# Editing a helical minibinder against a Sulfurovum beta-lactamase

The target was a beta-lactamase from Sulfurovum sp., and the sequence used may represent only one domain. The site was almost entirely helical, with aromatic and aliphatic side chains interspersed with lysines, arginines and histidines.

Target sequence: MNLETNNQSIIQNFVDIQEVYTIRHQTNENFSTVKFWLMQIKYSGYSKKMMHKVIHYILQLKEKSRYTEAAQLLLVSAATHDALALHVLARELIFGILFEKNEAAAFGILTNLSEKEYPEVLCDLAYFYQHGIVIQKDKKQARRYYEKAASLGVTRAKKYIN

The binder had 81 residues and met the target through helices 1, 3 and 4, the loop before helix 4, and its C-terminal tail.

Starting binder sequence: MTEEEVFLKLLKIYNDEENKNLSEDELIDLFKEAAKDSIDGNEEATEALARERYRQFKILLRPEKDYTEEELREKYLDEPF

Here is the predicted structure of the unmutated complex.
């Protein structure tokens, strides 16, 4: 009963997320891998291990310049609200390779993740404040995010603390 | 059988622990048998479906290397922004 409710929520999230982000290299091609992953989630759910495998495959698709398939798999994955998938999506919205560049949406995703005990994004948020991306530059807030990341075990943050 | 019903049947076979040491050909044979009547008894189409589903499951569920979340971050997220 709760599983049916969770699966329906994920499907609705997928519908919503497809309307927000513009895939840069649109095509009429139907990807069997995208259909497969959607069917897997819809009818059987998923595990963290499955998510890691799909994200690894998305990286391989990027390396092979199969951008539309990578983008579609990433949107399906992000619709589950998986933190790693959302972090990858935020980075892609900054890069502008899989999707049209959208730093405002990326900032929103990163902010939400930071509130849900995902410290890996705190350095990303610190960078936005440090350079005034989307928001007004605030070096004090940037330093607070770097310090918080370091205190929570994100070791790369330590080099930004003077 | 619908496409979804065939998918779920094959997924159950793929994830069955008793099948986890089967060779590729042995697993594809199980897929062919399970999907036998899904395409009006067309043996060539059934085999094509079985092989395509196996490739999909292999790519997405059993990649050559299992990456941890930390390893994926190192490859994709932790270096320069």
């Amino acid at each position: 009963m709760n599983l049916e409710t969770n699966n329906q929520s994920i499907i609705q999230n997928f519908v919503d997320i497809q309307e927000v982000y513009t895939i840069r290299h649109q095509t009429n091609e139907n990807f069997s891998t995208v259909k497969f992953w959607l069917m897997q989630i819809k009818y059987s759910g998923y595990s963290k291990k499955m998510m890691h495998k799909v994200i690894h495959y998305i990286l391989q698709l990027k390396e092979k310049s199969r951008y539309t398939e990578a983008a579609q798999l990433l949107l399906v994955s992000a619709a589950t609200h998986d933190a790693l998938a959302l972090h990858v999506l935020a980075r892609e919205l900054i890069f502008g390779i899989l999707f049209e560049k959208n730093e405002a949406a990326a900032f929103g995703i990163l902010t939400n993740l930071s509130e849900k005990e995902y410290p890996e994004v705190l350095c990303d948020l610190a960078y936005f404040y440090q350079h005034g991306i989307v928001i007004q530059k605030d070096k004090k807030q940037a330093r607070r995010y770097y310090e918080k990341a370091a205190s929570l075990g994100v070791t790369r943050a330590k080099k930004y603390i003077n | 059988m619908t496409e979804e019903e065939v998918f779920l049947k094959l997924l159950k076979i793929y994830n069955d622990e008793e099948n986890k040491n089967l060779s590729e050909d042995e697993l594809i044979d199980l897929f062919k048998e399970a999907a036998k009547d899904s395409i009006d008894g067309n043996e060539e189409a059934t085999e094509a479906l079985a092989r395509e589903r196996y490739r999909q499951f292999k790519i997405l569920l059993r990649p050559e290397k299992d990456y941890t979340e930390e390893e994926l971050r190192e490859k994709y997220l932790d270096e320069p922004f």

All structures and binding outcomes here were computed by a model, and none was measured at the bench. Each step applied one or more edits to the running best, initially the starting design.

## Helices 1 and 3 and the surface around target F36

Step 1 combined E4Q, L8Y and Q56Y. In helix 1, binder E4 and L8 had rested against target Y43, while Q56 in helix 3 had hydrogen-bonded to the side chain and backbone of target S32 and touched target F36. The variant scored below the start and was dropped. Binder Q4 and Y8 still met target Y43, and Y56 lay against target S32, T33 and F36 without the hydrogen bonds. The cost could not be assigned to any one edit.

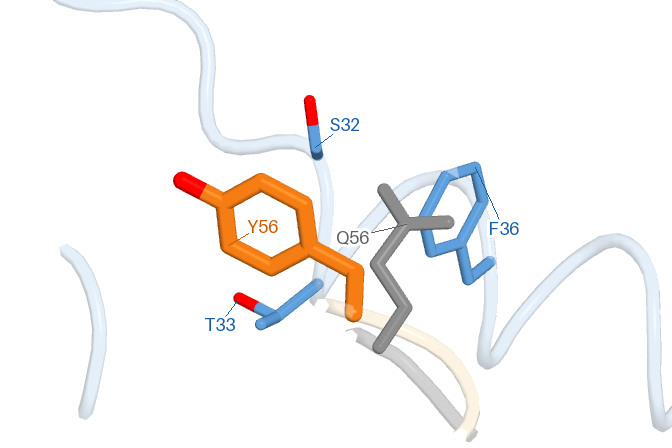
Q56Y, with the old side chain in gray, the new one in orange, and target S32, T33 and F36 in blue. Dashes in these pictures mark polar contacts in a single prediction; the text follows the consensus of the predictions, so the two can differ.

Step 2 paired R53F with Q56F in helix 3. Binder R53 had only grazed target M39, and Q56 had its contacts with target S32 and F36. The pair was predicted to boost binding and became the running best. Binder F53 settled against target F36, while F56 gave up the hydrogen bonds and met target T33, F36 and W37. Enlarging an aromatic cluster plausibly buried more nonpolar surface, although neither edit was tested alone.

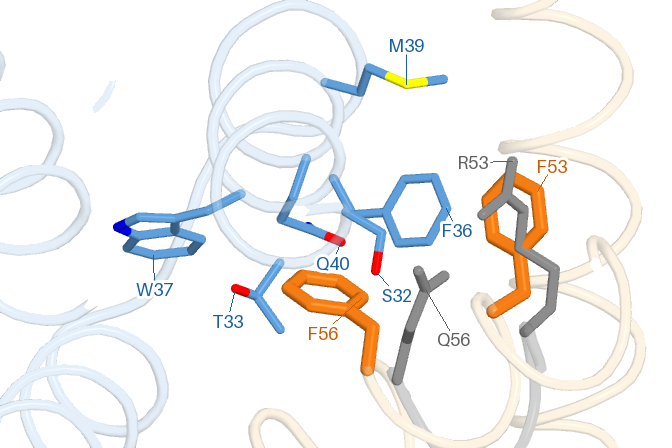
Q56F and R53F beside target S32, T33, F36, W37, M39 and Q40.

Step 3 tried L60F and P63L farther along helix 3, where L60 had touched target V54 and P63 had touched target K53. By the model, this design was less likely to bind, so it was set aside. Binder F60 reached target T33, V54 and Y57, and L63 stayed against target K53. These broader contacts did not explain the decline.

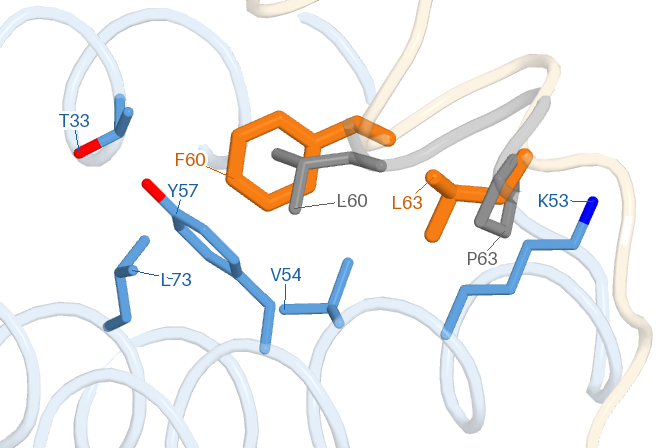
L60F and P63L with target T33, K53, V54, Y57 and L73.

Step 4 made F56L and, in helix 4, E69L. Binder F56 had sat against target T33, F36 and W37, and E69 against target L84. The combination was predicted to be deleterious and was not kept. Binder L56 touched target S32, T33 and F36 but no longer W37, while L69 added target H52. Leucine may have filled the aromatic patch less well, though binder L72 and L77 also lost contacts in helix 4.

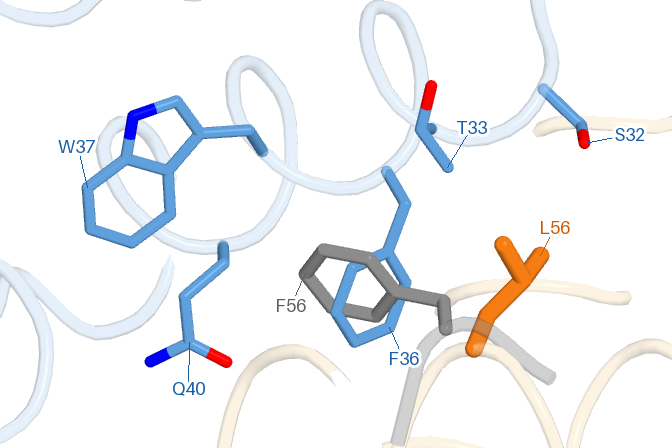
F56L among target S32, T33, F36, W37 and Q40.

## Helix 4 and the tail

Step 5 brought together L72I in helix 4 and E79A and P80E in the tail. Binder L72 had nestled among target H52, I55, H56 and L84, E79 had made a backbone hydrogen bond to target R91, and P80 had leaned on target Y127. The set was predicted to be neutral, leaving the running best in place. Binder I72 lost target H56, A79 kept the backbone bond, and E80 hydrogen-bonded to target Y160. Gains and losses may have cancelled.

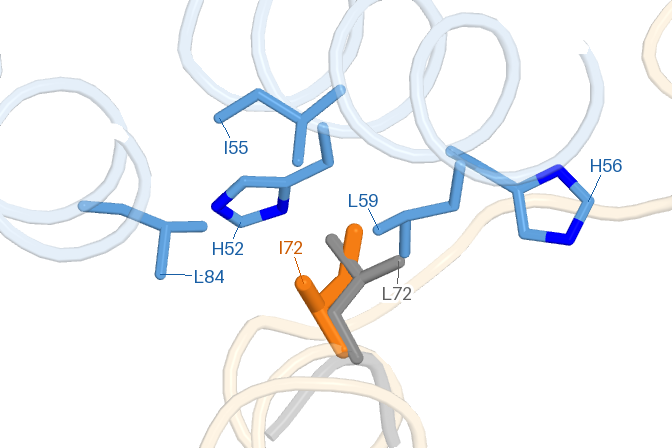
L72I with target H52, I55, H56, L59 and L84.

In step 6, F56L came with E69T and F81M. Binder F56 had contacted target T33, F36 and W37, E69 had touched target L84, and the terminal F81 had lain among target R91, I94, D124, Y127 and F128. The result scored below the running best and was discarded. Binder M81 kept the same neighbours, T69 hydrogen-bonded to target H52, and L56 again missed target W37. That repeated loss suggested a role for the ring at binder position 56, but both leucine variants also altered position 69.

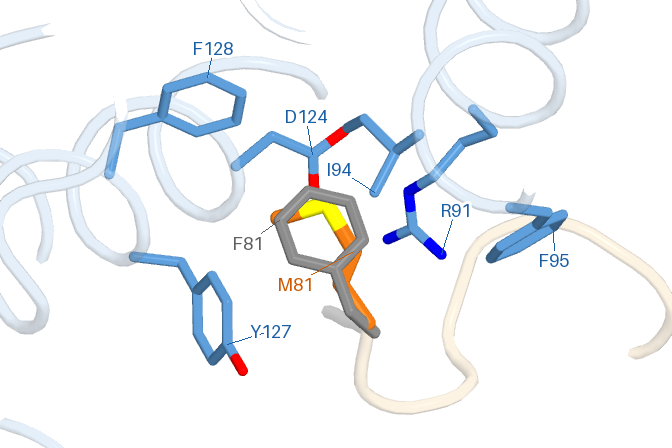
F81M beside target R91, I94, F95, D124, Y127 and F128.

Step 7 tested E79A alone, at the tail residue whose backbone had bonded to target R91. Predicted binding was essentially unchanged, and the edit was not adopted. Alanine preserved that bond, as expected for a main-chain interaction, so the glutamate side chain probably contributed little.

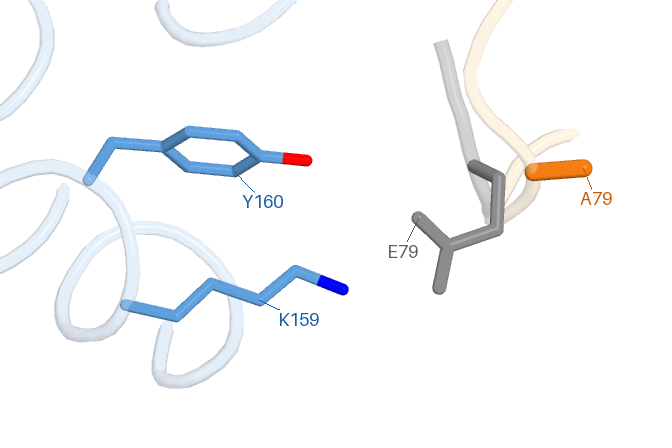
E79A near target K159 and Y160.

Step 8 introduced I59W, E69V and P80W, at binder residues that had touched target Y57, L84 and Y127, respectively. It scored about level with the running best, which stayed. Binder W59 spread over target K53, V54 and Y57, V69 met target H52, and W80 lay against target R91, I94, F95 and D124. Losses elsewhere, including the salt bridge from binder D66 to target K53, may have offset the extra packing.

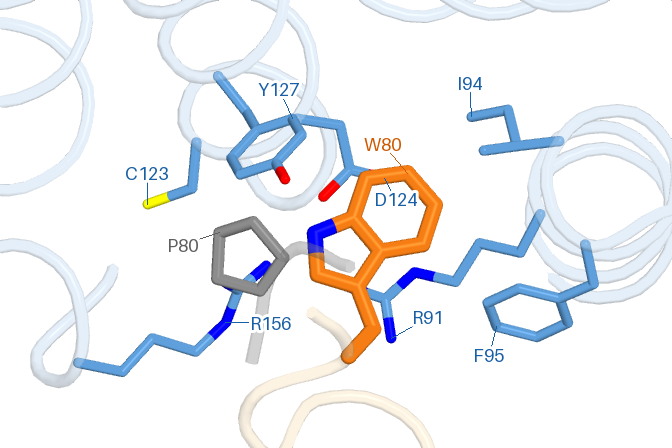
P80W with target R91, I94, F95, D124, Y127 and R156.

## Aromatic and acidic side chains from helix 3 to the tail

Step 9 was F57M, at a helix 3 residue with no consistent target contact in the running best. The edit was predicted to be neutral and was left behind. Binder M57 only brushed target Q40, suggesting that little depended on this side chain in that pose.

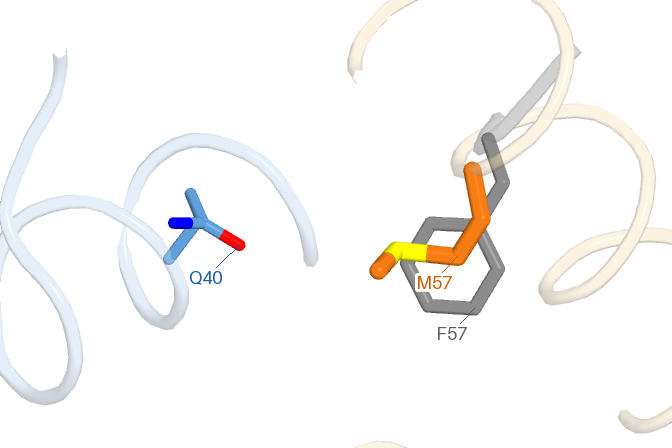
F57M next to target Q40.

Step 10 made Y76W in helix 4, where the tyrosine had rested on target H56 and L59. By the model, the variant was about as likely to bind as before, and tyrosine was retained. Binder W76 contacted target I58, L59 and V88 and hydrogen-bonded to target E92. This partly aliphatic surface apparently accommodated either ring.

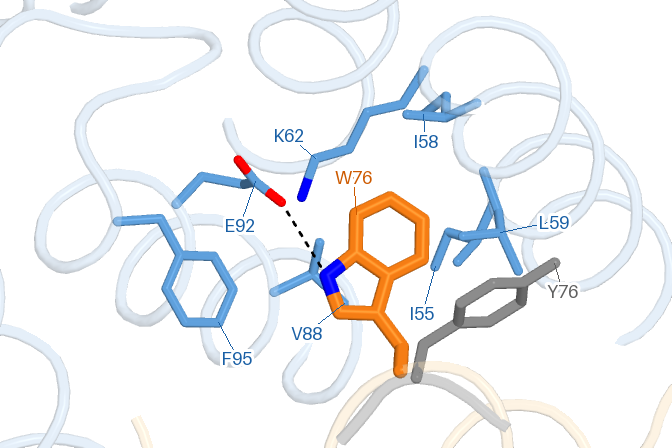
Y76W among target I55, I58, L59, K62, V88, E92 and F95.

Step 11 coupled E52W in helix 3 with E79D in the tail. Binder E52 had lain against target S32 and F36, and E79 had its backbone bond to target R91. The pair scored far below the running best and was rejected. The model could not place the binder reliably, so there were no new contacts to interpret. The earlier tolerance of E79A made the bulky tryptophan a reasonable suspect, but aspartate could have had a cost of its own.

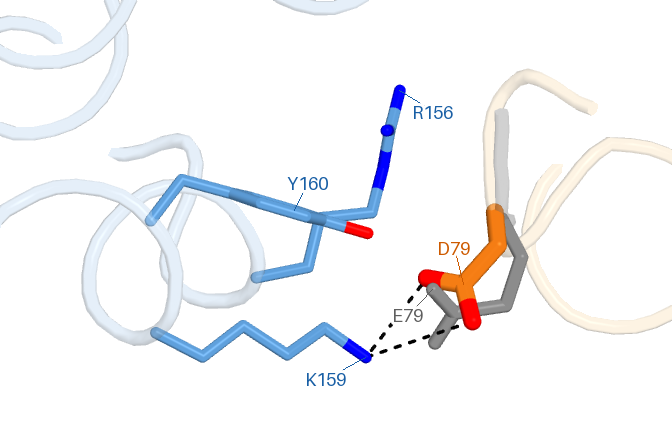
E79D with target R156, K159 and Y160.

## The end of helix 3, helix 4 and the tail

Step 12 combined P63L, L72I and P80E. Binder P63 had touched target K53, L72 had met target H52, I55, H56 and L84, and P80 had rested on target Y127. Together the edits were predicted to be beneficial, and all three entered the running best. Binder L63 had no persistent target contact, but its neighbour E64 gained a backbone hydrogen bond to target K53. Binder I72 kept target H52 and L84, while E80 formed a salt bridge with target K159 and a hydrogen bond with target Y160.

Each edit had already appeared in a combination that brought no predicted gain, in step 3 or step 5. Removing both prolines may have let the backbone adjust while the new acid paired with a target lysine, but no single edit could be credited.

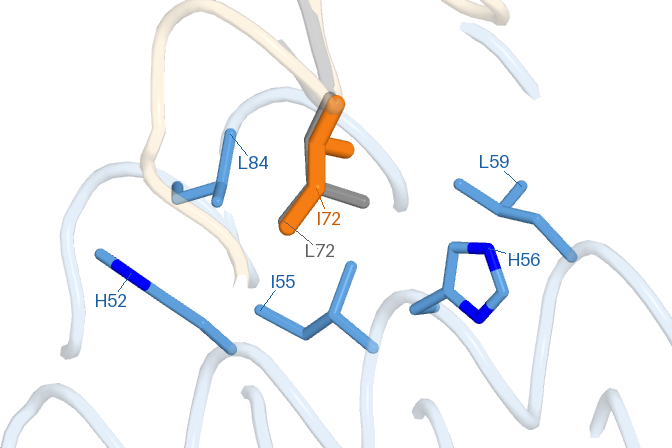
L72I beside target H52, I55, H56, L59 and L84.

## The contact faces of helices 1, 3 and 4

Step 13 applied E4D, F56W and L77F. Binder E4 had formed a salt bridge with target K42 and a hydrogen bond with target Y43, and F56 had met target T33, F36 and W37. Binder L77 had touched target V88 and R91, bonding to the latter through its backbone. The trio was predicted to diminish binding sharply and was dropped. Binder D4 switched to target K35 and M39, W56 additionally reached target V54 and L73, and F77 added target L84 and H87 but lost the backbone bond. Lost polar interactions, crowding by larger rings, or both could have been responsible.

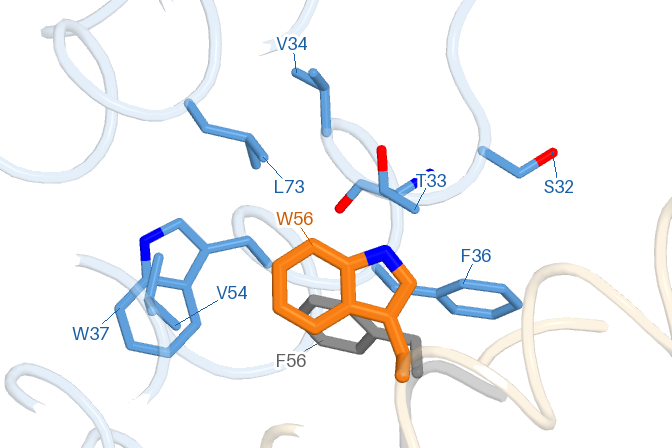
F56W with target S32, T33, F36, W37, V54 and L73.

Step 14 was the single edit Y76R, replacing the ring that had lain on target H56 and L59. This design was far less likely to bind, by the model, and tyrosine stayed. Binder R76 still touched target L59 and formed a salt bridge with target E63, but it sat close to the positive charge of target K62. Since tryptophan had been tolerated, the likely causes were lost aromatic packing and charge repulsion.

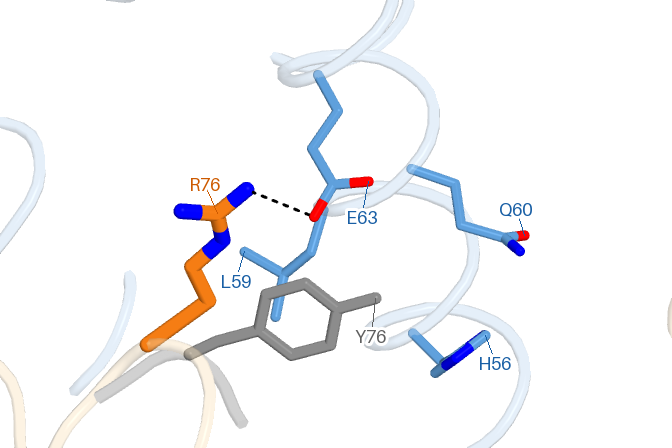
Y76R near target H56, L59, Q60 and E63.

Step 15 made L61Q in helix 3. The leucine had packed against target M50, with its backbone hydrogen-bonded to target K53. The edit was predicted to be deleterious and was not carried forward. Binder Q61 held no stable target contact. A polar amide probably suited the methionine less well, and the loss of the backbone bond suggested that leucine had helped seat this part of the helix.

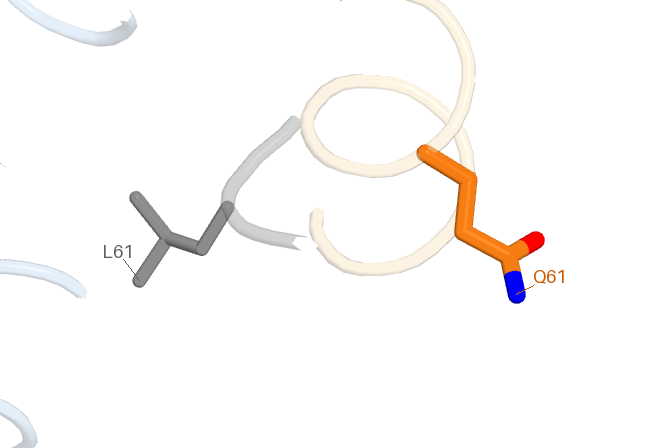
L61Q, with the old binder superimposed on the new pose and no target residue near enough to draw.

Step 16 tried E3D in helix 1, where the glutamate had formed a salt bridge with target K35. The variant scored above the running best and replaced it. Binder D3 kept the salt bridge and also packed against that lysine. With one fewer methylene, aspartate may have held the same charge pair more snugly and with less flexibility to lose.

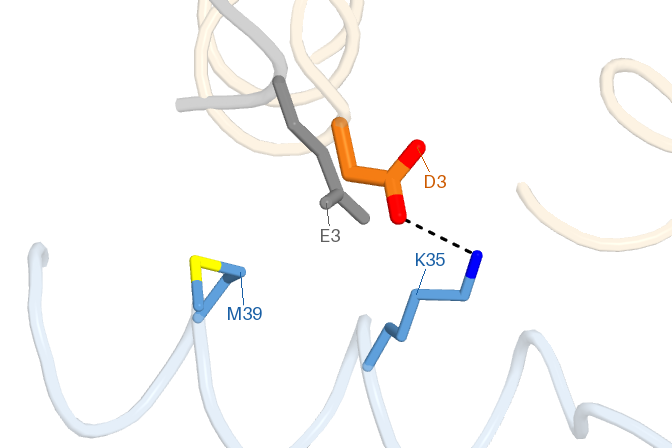
E3D beside target K35 and M39.

## The whole interface

The overall best came from step 16 and carried E3D, R53F, Q56F, P63L, L72I and P80E. In predicted binding, it scored far above the start, and its interface was modelled with confidence.

Final binder sequence: MTDEEVFLKLLKIYNDEENKNLSEDELIDLFKEAAKDSIDGNEEATEALAREFYRFFKILLRLEKDYTEEEIREKYLDEEF

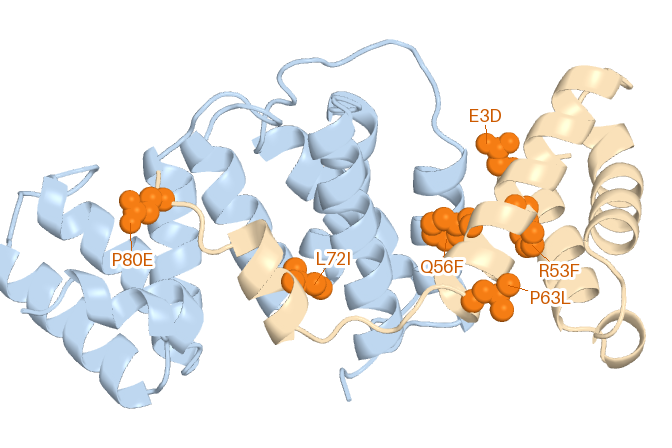
The final complex, with the target in pale blue, the binder in pale orange, and side chains that differ from the start as orange spheres.

The predictions favored nonpolar packing along helices 3 and 4. That meant the phenylalanine pair at binder positions 53 and 56 against the target's F36 and W37 patch, leucine at position 61 against target M50, and an aromatic ring at position 76 against target L59. Binder L77 and F81 also packed around target R91, though neither was edited alone.

They also favored acids facing the target's lysines, most clearly aspartate at binder position 3 opposite target K35. Binder E4 paired with target K42, and E80, favored in combination with binder L63 and I72, paired with target K159. Binder positions 57 and 79 tolerated methionine and alanine, respectively.

The clearest things to avoid, by the model, were arginine at binder position 76 and glutamine at 61. Combinations containing E52W, or leucine, tyrosine or tryptophan at binder position 56, were also disfavored, although the accompanying edits may have shared the blame.